User: The target is phosphomevalonate kinase from Microvirga, possibly just one domain of it, and the binder is a nanobody.

Target sequence: MTTFKIKSFADLEACFDEITEERLQDTARLLSSKGATDEEIRAEIAIQRQQFDRVKAEATGTARRGGESLQ

Starting nanobody: QVQLQESGGGLVQAGGSLRLSCAASGTLFGWIFMGWYRQAPGKEREFVATIIRDGRTIYADSVKGRFTISRDNAKNTVYLQMNSLKPEDTAVYYCAVVPDFPEFTLYWGQGTQVTVSS

Backbone model:
Amino acid sequence: MTTFKIKSFADLEACFDEITEERLQDTARLLSSKGATDEEIRAEIAIQRQQFDRVKAEATGTARRGGESLQ
Amino acid sequence: QVQLQESGGGLVQAGGSLRLSCAASGTLFGWIFMGWYRQAPGKEREFVATIIRDGRTIYADSVKGRFTISRDNAKNTVYLQMNSLKPEDTAVYYCAVVPDFPEFTLYWGQGTQVTVSS
């Protein structure tokens, strides 16, 4: 279904994705400057991405449960 | 904690205008996302408009051209100017905010009623 996930929702989702990636890059830069290993950085990025995904889902009205589609 | 204070709702005739305000407090870091949603009786909450940190605005198709979102960063306040109101715009309007820091969560206001009579 392409039409009524609506241009406004697609724009909103894209904006959240852009903000998410910018903030994750900032996190990676900060941790790297403090000497974190690549593994430590990836672990923190995963935690933060999960939180951003929850916020995005709430803001766009799309509920998902652990990557599963609800029926 | 972020606290939201909404104002500006009321009763207006079709074709009229209202201006909603939402002041956010409790953070020194600003906000990433500040916007408006609405919920009519018996319907799901729907997105109306948002302004994001970089100044871009996003509107639902049903309100484009009639509603304008703006902000005053010095007051951490977002405004929704609603013109050419229709009975279909009748709903409780909720402010929503995602703070820039310290946590990534979506905060909601208590809502303000907008009623558009024909």
């Amino acid at each position: 279904m392409t039409t009524f996930k609506i241009k406004s929702f697609a724009d909103l989702e894209a904006c959240f994705d852009e903000i998410t990636e910018e903030r994750l890059q900032d996190t990676a830069r900060l941790l790297s400057s403090k000497g974190a290993t690549d593994e430590e950085i990836r672990a923190e990025i995963a935690i933060q991405r999960q939180q951003f995904d929850r916020v995005k889902a709430e803001a766009t009205g799309t509920a998902r449960r652990g990557g599963e589609s609800l029926q | 904690q972020v606290q939201l204070q909404e104002s500006g709702g009321g009763l207006v005739q079709a074709g009229g205008s209202l201006r909603l305000s939402c002041a956010a407090s409790g953070t020194l870091f600003g906000w990433i996302f500040m916007g408006w949603y609405r919920q009519a009786p018996g319907k799901e909450r729907e997105f109306v408009a948002t302004i994001i940190r970089d100044g871009r605005t996003i509107y639902a198709d049903s309100v484009k051209g009639r509603f304008t979102i703006s902000r005053d960063n010095a007051k951490n306040t977002v405004y929704l100017q609603m013109n050419s109101l229709k009975p279909e715009d009748t709903a409780v309007y909720y402010c929503a905010v995602v703070p820039d820091f310290p946590e990534f969560t979506l905060y909601w206001g208590q809502g303000t009623q907008v009623t558009v009579s024909s």

What is the site like?

Reply: It is largely helical. Target Leu12, Cys15, Phe16 and Ile19 form a hydrophobic patch bordered by Glu18, Glu22 and Arg23, with a second stretch running from Gln51 to Ala59. Numbering is sequential along each chain, not an antibody scheme. Every structure and outcome here is computed rather than measured.

User: Each trial builds on the best design so far, the baseline. Does R56Q+V98H give the target a stronger partner?

Reply: No, a weaker one is predicted. In the baseline, CDR2 Arg56 forms a salt bridge with target Glu18, and CDR3 Val98 rests against target Phe16. The variant has no reliable pose, and either change could be responsible.

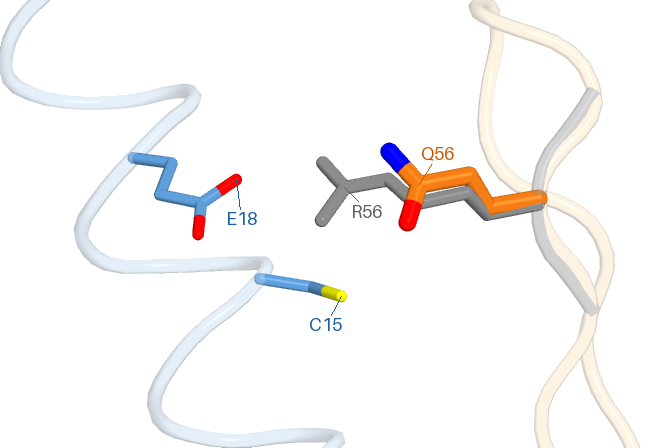
R56Q, overlaid on the earlier pose near Cys15 and Glu18, with the old side chain gray, the new one orange and target residues blue. In every panel, a dashed line is a polar contact in that particular model; some don't hold up in repeat predictions, and the text doesn't count them.

User: With T50H, would you call the binder stronger or weaker?

Reply: Weaker, by prediction. Thr50 in CDR2 only grazes target Leu12. With histidine the placement becomes uncertain, perhaps because a bulky polar ring fits poorly beside the hydrophobic patch.

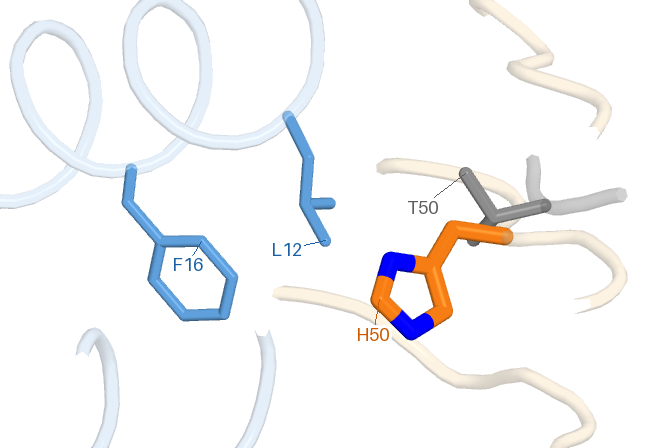
T50H beside target Leu12 and Phe16.

User: How does I32F+V98T fare?

Reply: It is predicted to fare worse. CDR1 Ile32 lies against target Ile19, and Val98 against target Phe16. One change adds bulk and the other polarity at nonpolar contacts, but without a dependable pose, their effects are unclear.

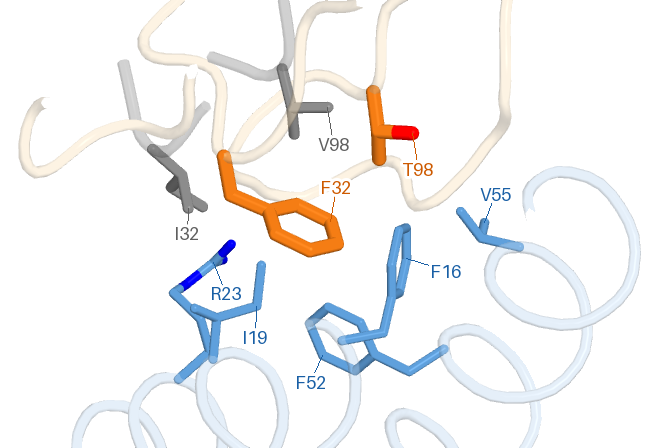
I32F+V98T with target Phe16, Ile19, Arg23, Phe52 and Val55.

User: Does T105S raise, lower or preserve binding?

Reply: It roughly preserves predicted binding. Either side chain at this CDR3 position just brushes target Gln51 and Val55, so the methyl group probably contributes little. The starting design remains the baseline.

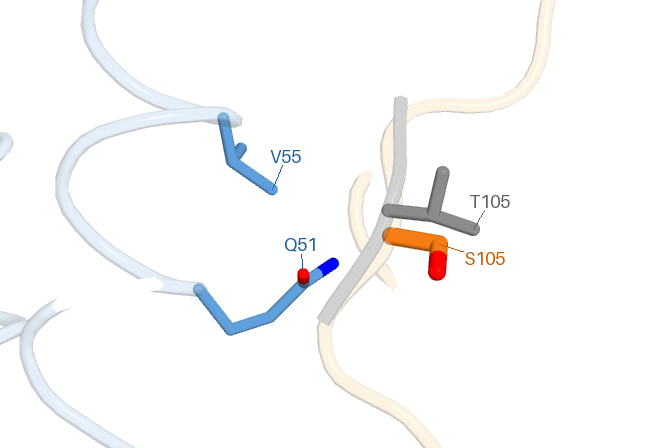
T105S near target Gln51 and Val55.

User: Would dropping R56S+F104L mean missing a better binder?

Reply: No, predicted binding falls sharply. Serine gives up the salt bridge to target Glu18, while leucine replaces a CDR3 ring that lies against target Arg23, Gln51 and Phe52. No trustworthy pose emerges, and either loss could matter.

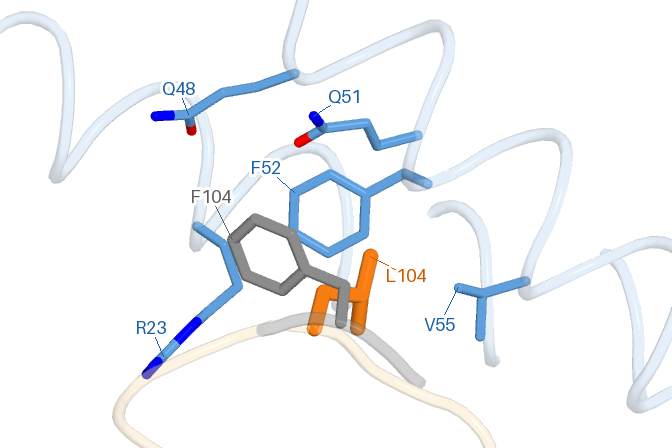
F104L among target Arg23, Gln48, Gln51, Phe52 and Val55.

User: Does L28I+I52F make a stronger partner?

Reply: Yes, a far stronger one is predicted, and it becomes the baseline. In CDR2, Ile52 contacts only target Cys15, whereas phenylalanine spans Leu12, Cys15, Phe16 and Ile19. The pose shifts: binder Ile32 reaches target Arg23 and Phe52, and binder Arg53 pairs with target Asp26. CDR1 position 28 has no consistent contact either way, so better coverage of the hydrophobic patch is a plausible explanation, though neither change is tested alone.

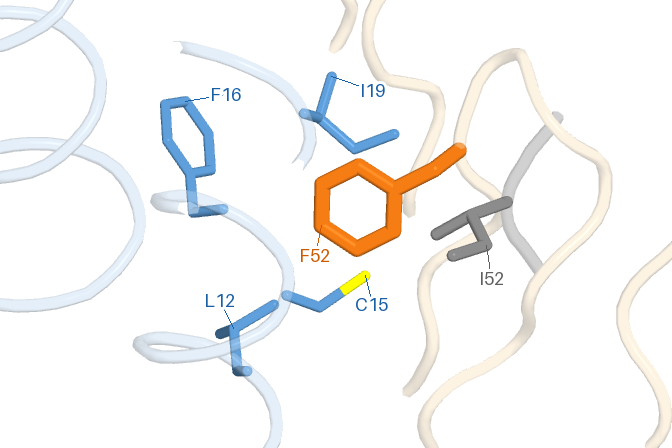
I52F against target Leu12, Cys15, Phe16 and Ile19.

User: Is the binder stronger or weaker with R56D+L106N?

Reply: Much weaker, the predictions say. Arg56 touches target Cys15 and pairs with Glu18, which aspartate could repel. CDR3 Leu106 lies against target Glu58 and Ala59, where asparagine offers less nonpolar surface. The pose is too uncertain to confirm either explanation.

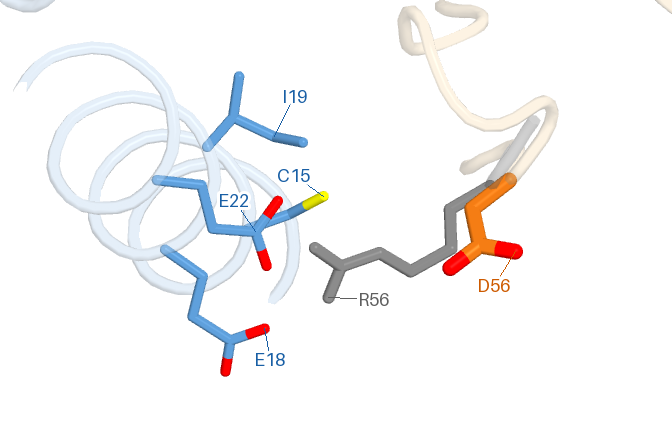
R56D, overlaid on the earlier pose near target Cys15, Glu18, Ile19 and Glu22.

User: How does D100Q fare?

Reply: Far worse in the prediction. CDR3 Asp100 forms a salt bridge with target Arg23, while glutamine manages only a hydrogen bond involving the backbone. The pose shifts, and binder Arg53 loses target Asp26. This single change suggests that the negative charge helps anchor the loop.

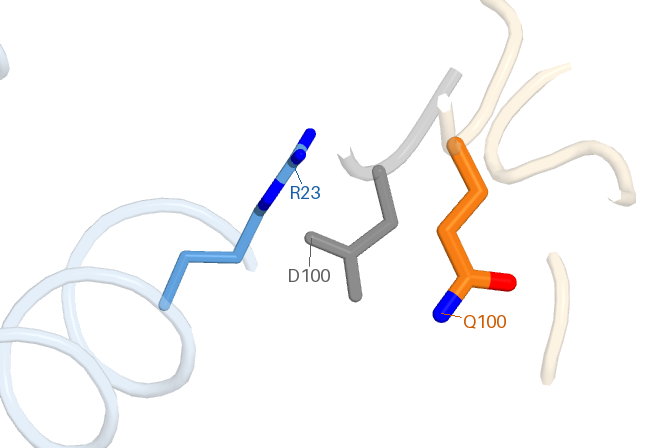
D100Q beside target Arg23.

User: Does R56N+T57I raise, lower or preserve binding?

Reply: It raises predicted binding, and both changes join the baseline. Asn56 gives up the salt bridge to target Glu18 but sits against Lys7 and Cys15. Thr57 has no steady contact, whereas in the shifted pose Ile57 nestles against target Phe4 and Ile6 and forms backbone hydrogen bonds with Lys5 and Lys7. CDR2 now engages the target's N-terminal segment, which may explain the gain, and the old salt bridge appears dispensable here.

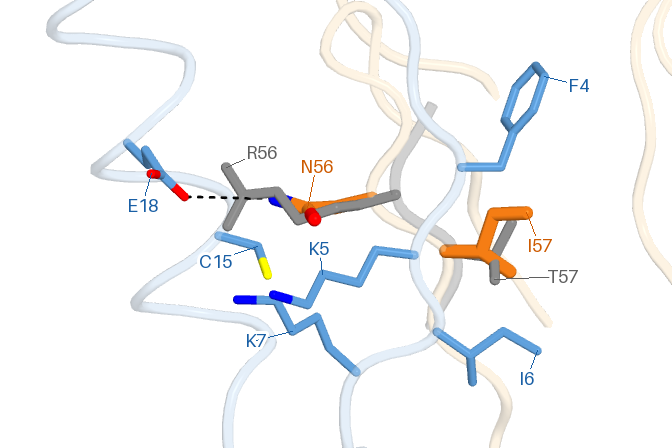
R56N+T57I, with the old binder overlaid on the new pose, near target Phe4, Lys5, Ile6, Lys7, Cys15 and Glu18.

User: If I drop I58W, do I miss a better binder?

Reply: No, computed binding declines steeply. CDR2 Ile58 sits among target Lys7, Phe9, Leu12 and Cys15. Tryptophan yields no reliable pose, probably because it is too large for that space.

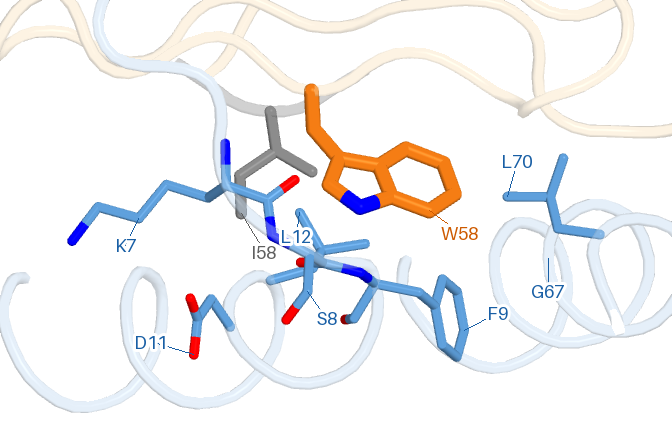
I58W near target Lys7, Phe9, Asp11 and Leu12.

User: Does I57G+I58A give a stronger partner?

Reply: No, a far weaker one is expected. The changes strip the side chains lying against target Phe4 and Ile6 and against Phe9 and Leu12. Glycine may also loosen the backbone pairing. The placement becomes uncertain, and the two effects cannot be separated.

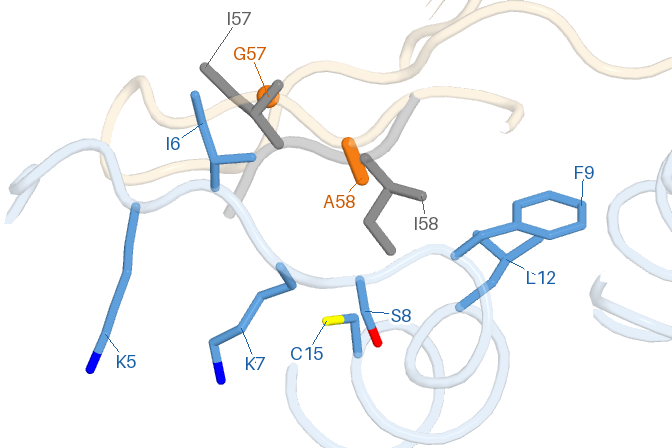
I57G+I58A, overlaid on the earlier pose near target Lys5, Ile6, Lys7, Phe9, Leu12 and Cys15.

User: Would D54N make it stronger or weaker?

Reply: Stronger, as modelled, so it enters the baseline. CDR2 Asp54 touches target Ile19 but sits near the like charges of Glu18 and Glu22. Asparagine keeps that contact and hydrogen-bonds to Glu22, so relief of repulsion is the likely benefit. Binder Arg53 loses its salt bridge to Glu22, while binder Arg71 gains target Phe4 and binder Phe101 gains target Gln48 and Gln51.

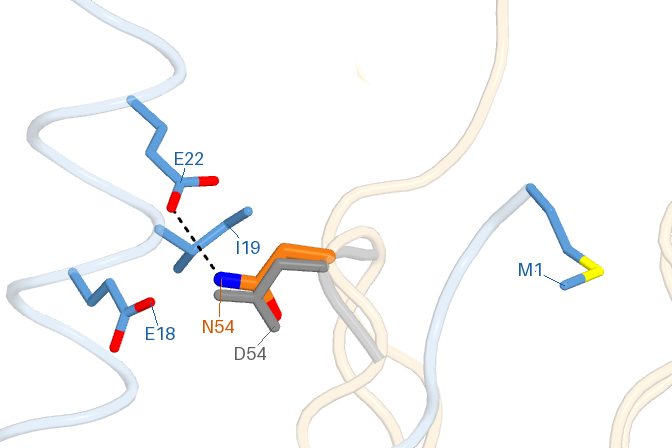
D54N beside target Glu18, Ile19 and Glu22.

User: How does N56D+F104W fare?

Reply: It is predicted to fare worse. Asp56 gains a salt bridge with target Lys7, but trades asparagine's hydrogen bond to Glu18 for a like-charge approach. Trp104 picks up target Arg23 and Gln48 while losing Val55. Binder Asn54 also loses its hydrogen bond to target Glu22. Either change could outweigh the new contacts.

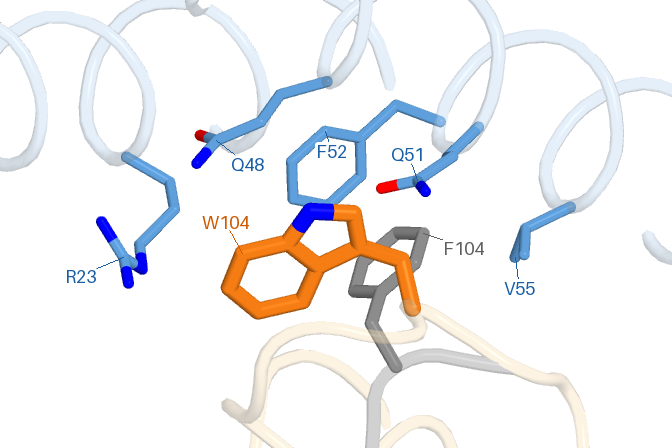
F104W among target Arg23, Gln48, Gln51, Phe52 and Val55.

User: Does I57M raise, lower or preserve binding?

Reply: It lowers predicted binding. Methionine keeps the contacts with target Phe4 and Ile6 and its own backbone pairing. However, binder Ile51 and Arg71 lose target Phe4, and binder Gly55 loses its backbone bond to target Lys5. Branched isoleucine may hold this segment in place better than a flexible chain.

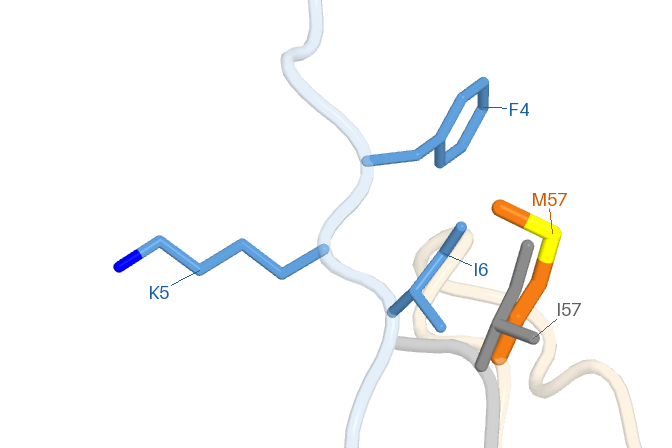
I57M beside target Phe4, Lys5 and Ile6.

User: Would leaving out I57Q+F101M cost me a better binder?

Reply: No, binding is expected to decline. Gln57 keeps its backbone bonds but loses target Phe4 and Ile6. In CDR3, Phe101 lies against target Arg23, Gln48, Gln51 and Phe52, whereas methionine makes no lasting contact. Binder Phe104 picks up Arg23 and Gln48, apparently without making up for the losses.

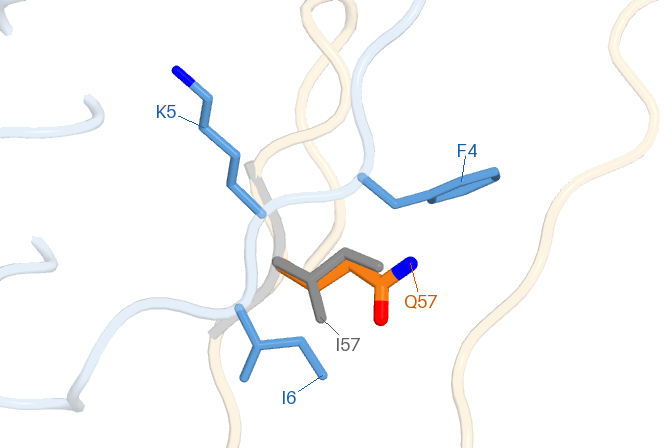
I57Q beside target Phe4, Lys5 and Ile6.

User: Does N56A+T105I give a stronger partner?

Reply: No, a weaker one is predicted. Ala56 only grazes target Cys15, losing Lys7 and the hydrogen bond to Glu18. Ile105, like threonine, hardly reaches target Val55. Framework Tyr37 and Glu44 also lose target Thr62 and Arg65, respectively. The local contacts point toward position 56, but neither change is isolated.

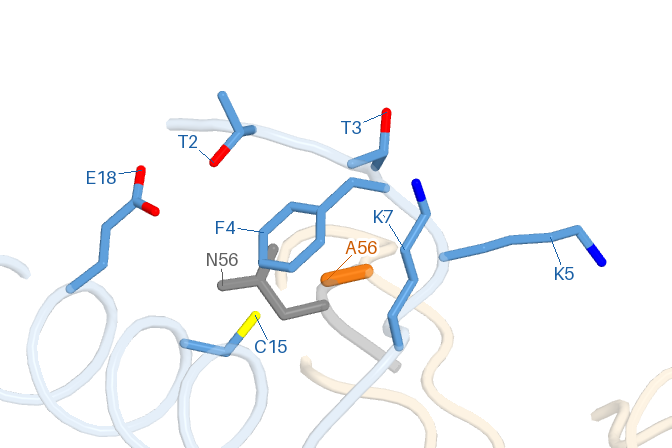
N56A near target Lys7, Cys15 and Glu18.

User: Which design is best overall?

Reply: The one carrying L28I+I52F+D54N+R56N+T57I. It is predicted to bind far better than the start, with a confidently modelled interface.

Final sequence: QVQLQESGGGLVQAGGSLRLSCAASGTIFGWIFMGWYRQAPGKEREFVATIFRNGNIIYADSVKGRFTISRDNAKNTVYLQMNSLKPEDTAVYYCAVVPDFPEFTLYWGQGTQVTVSS

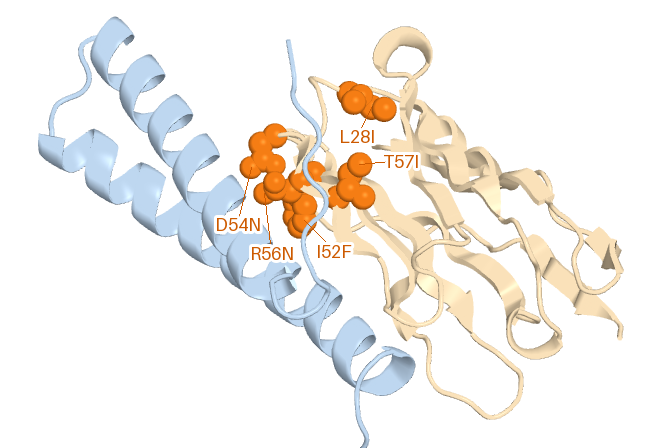
The final complex, with the target pale blue, the binder pale orange and the changed side chains as orange spheres.

User: What does this target want from a binder?

Reply: The predictions favor a CDR2 that covers the hydrophobic patch and pairs with the N-terminal backbone. That means an aromatic ring at binder position 52 and branched hydrophobic side chains at 57 and 58. Beside target Glu18 and Glu22, they favor neutral amides at binder positions 54 and 56.

In CDR3, they favor an acid at 100 facing target Arg23. The best design also keeps phenylalanines at 101 and 104 against target Gln51 and Phe52. Support for positions 52, 56, 101 and 104 comes only from paired changes.

They disfavor acids near the target's glutamates, histidine at binder position 50, tryptophan at 58, methionine at 57, and stripping the side chains from 57 and 58 together.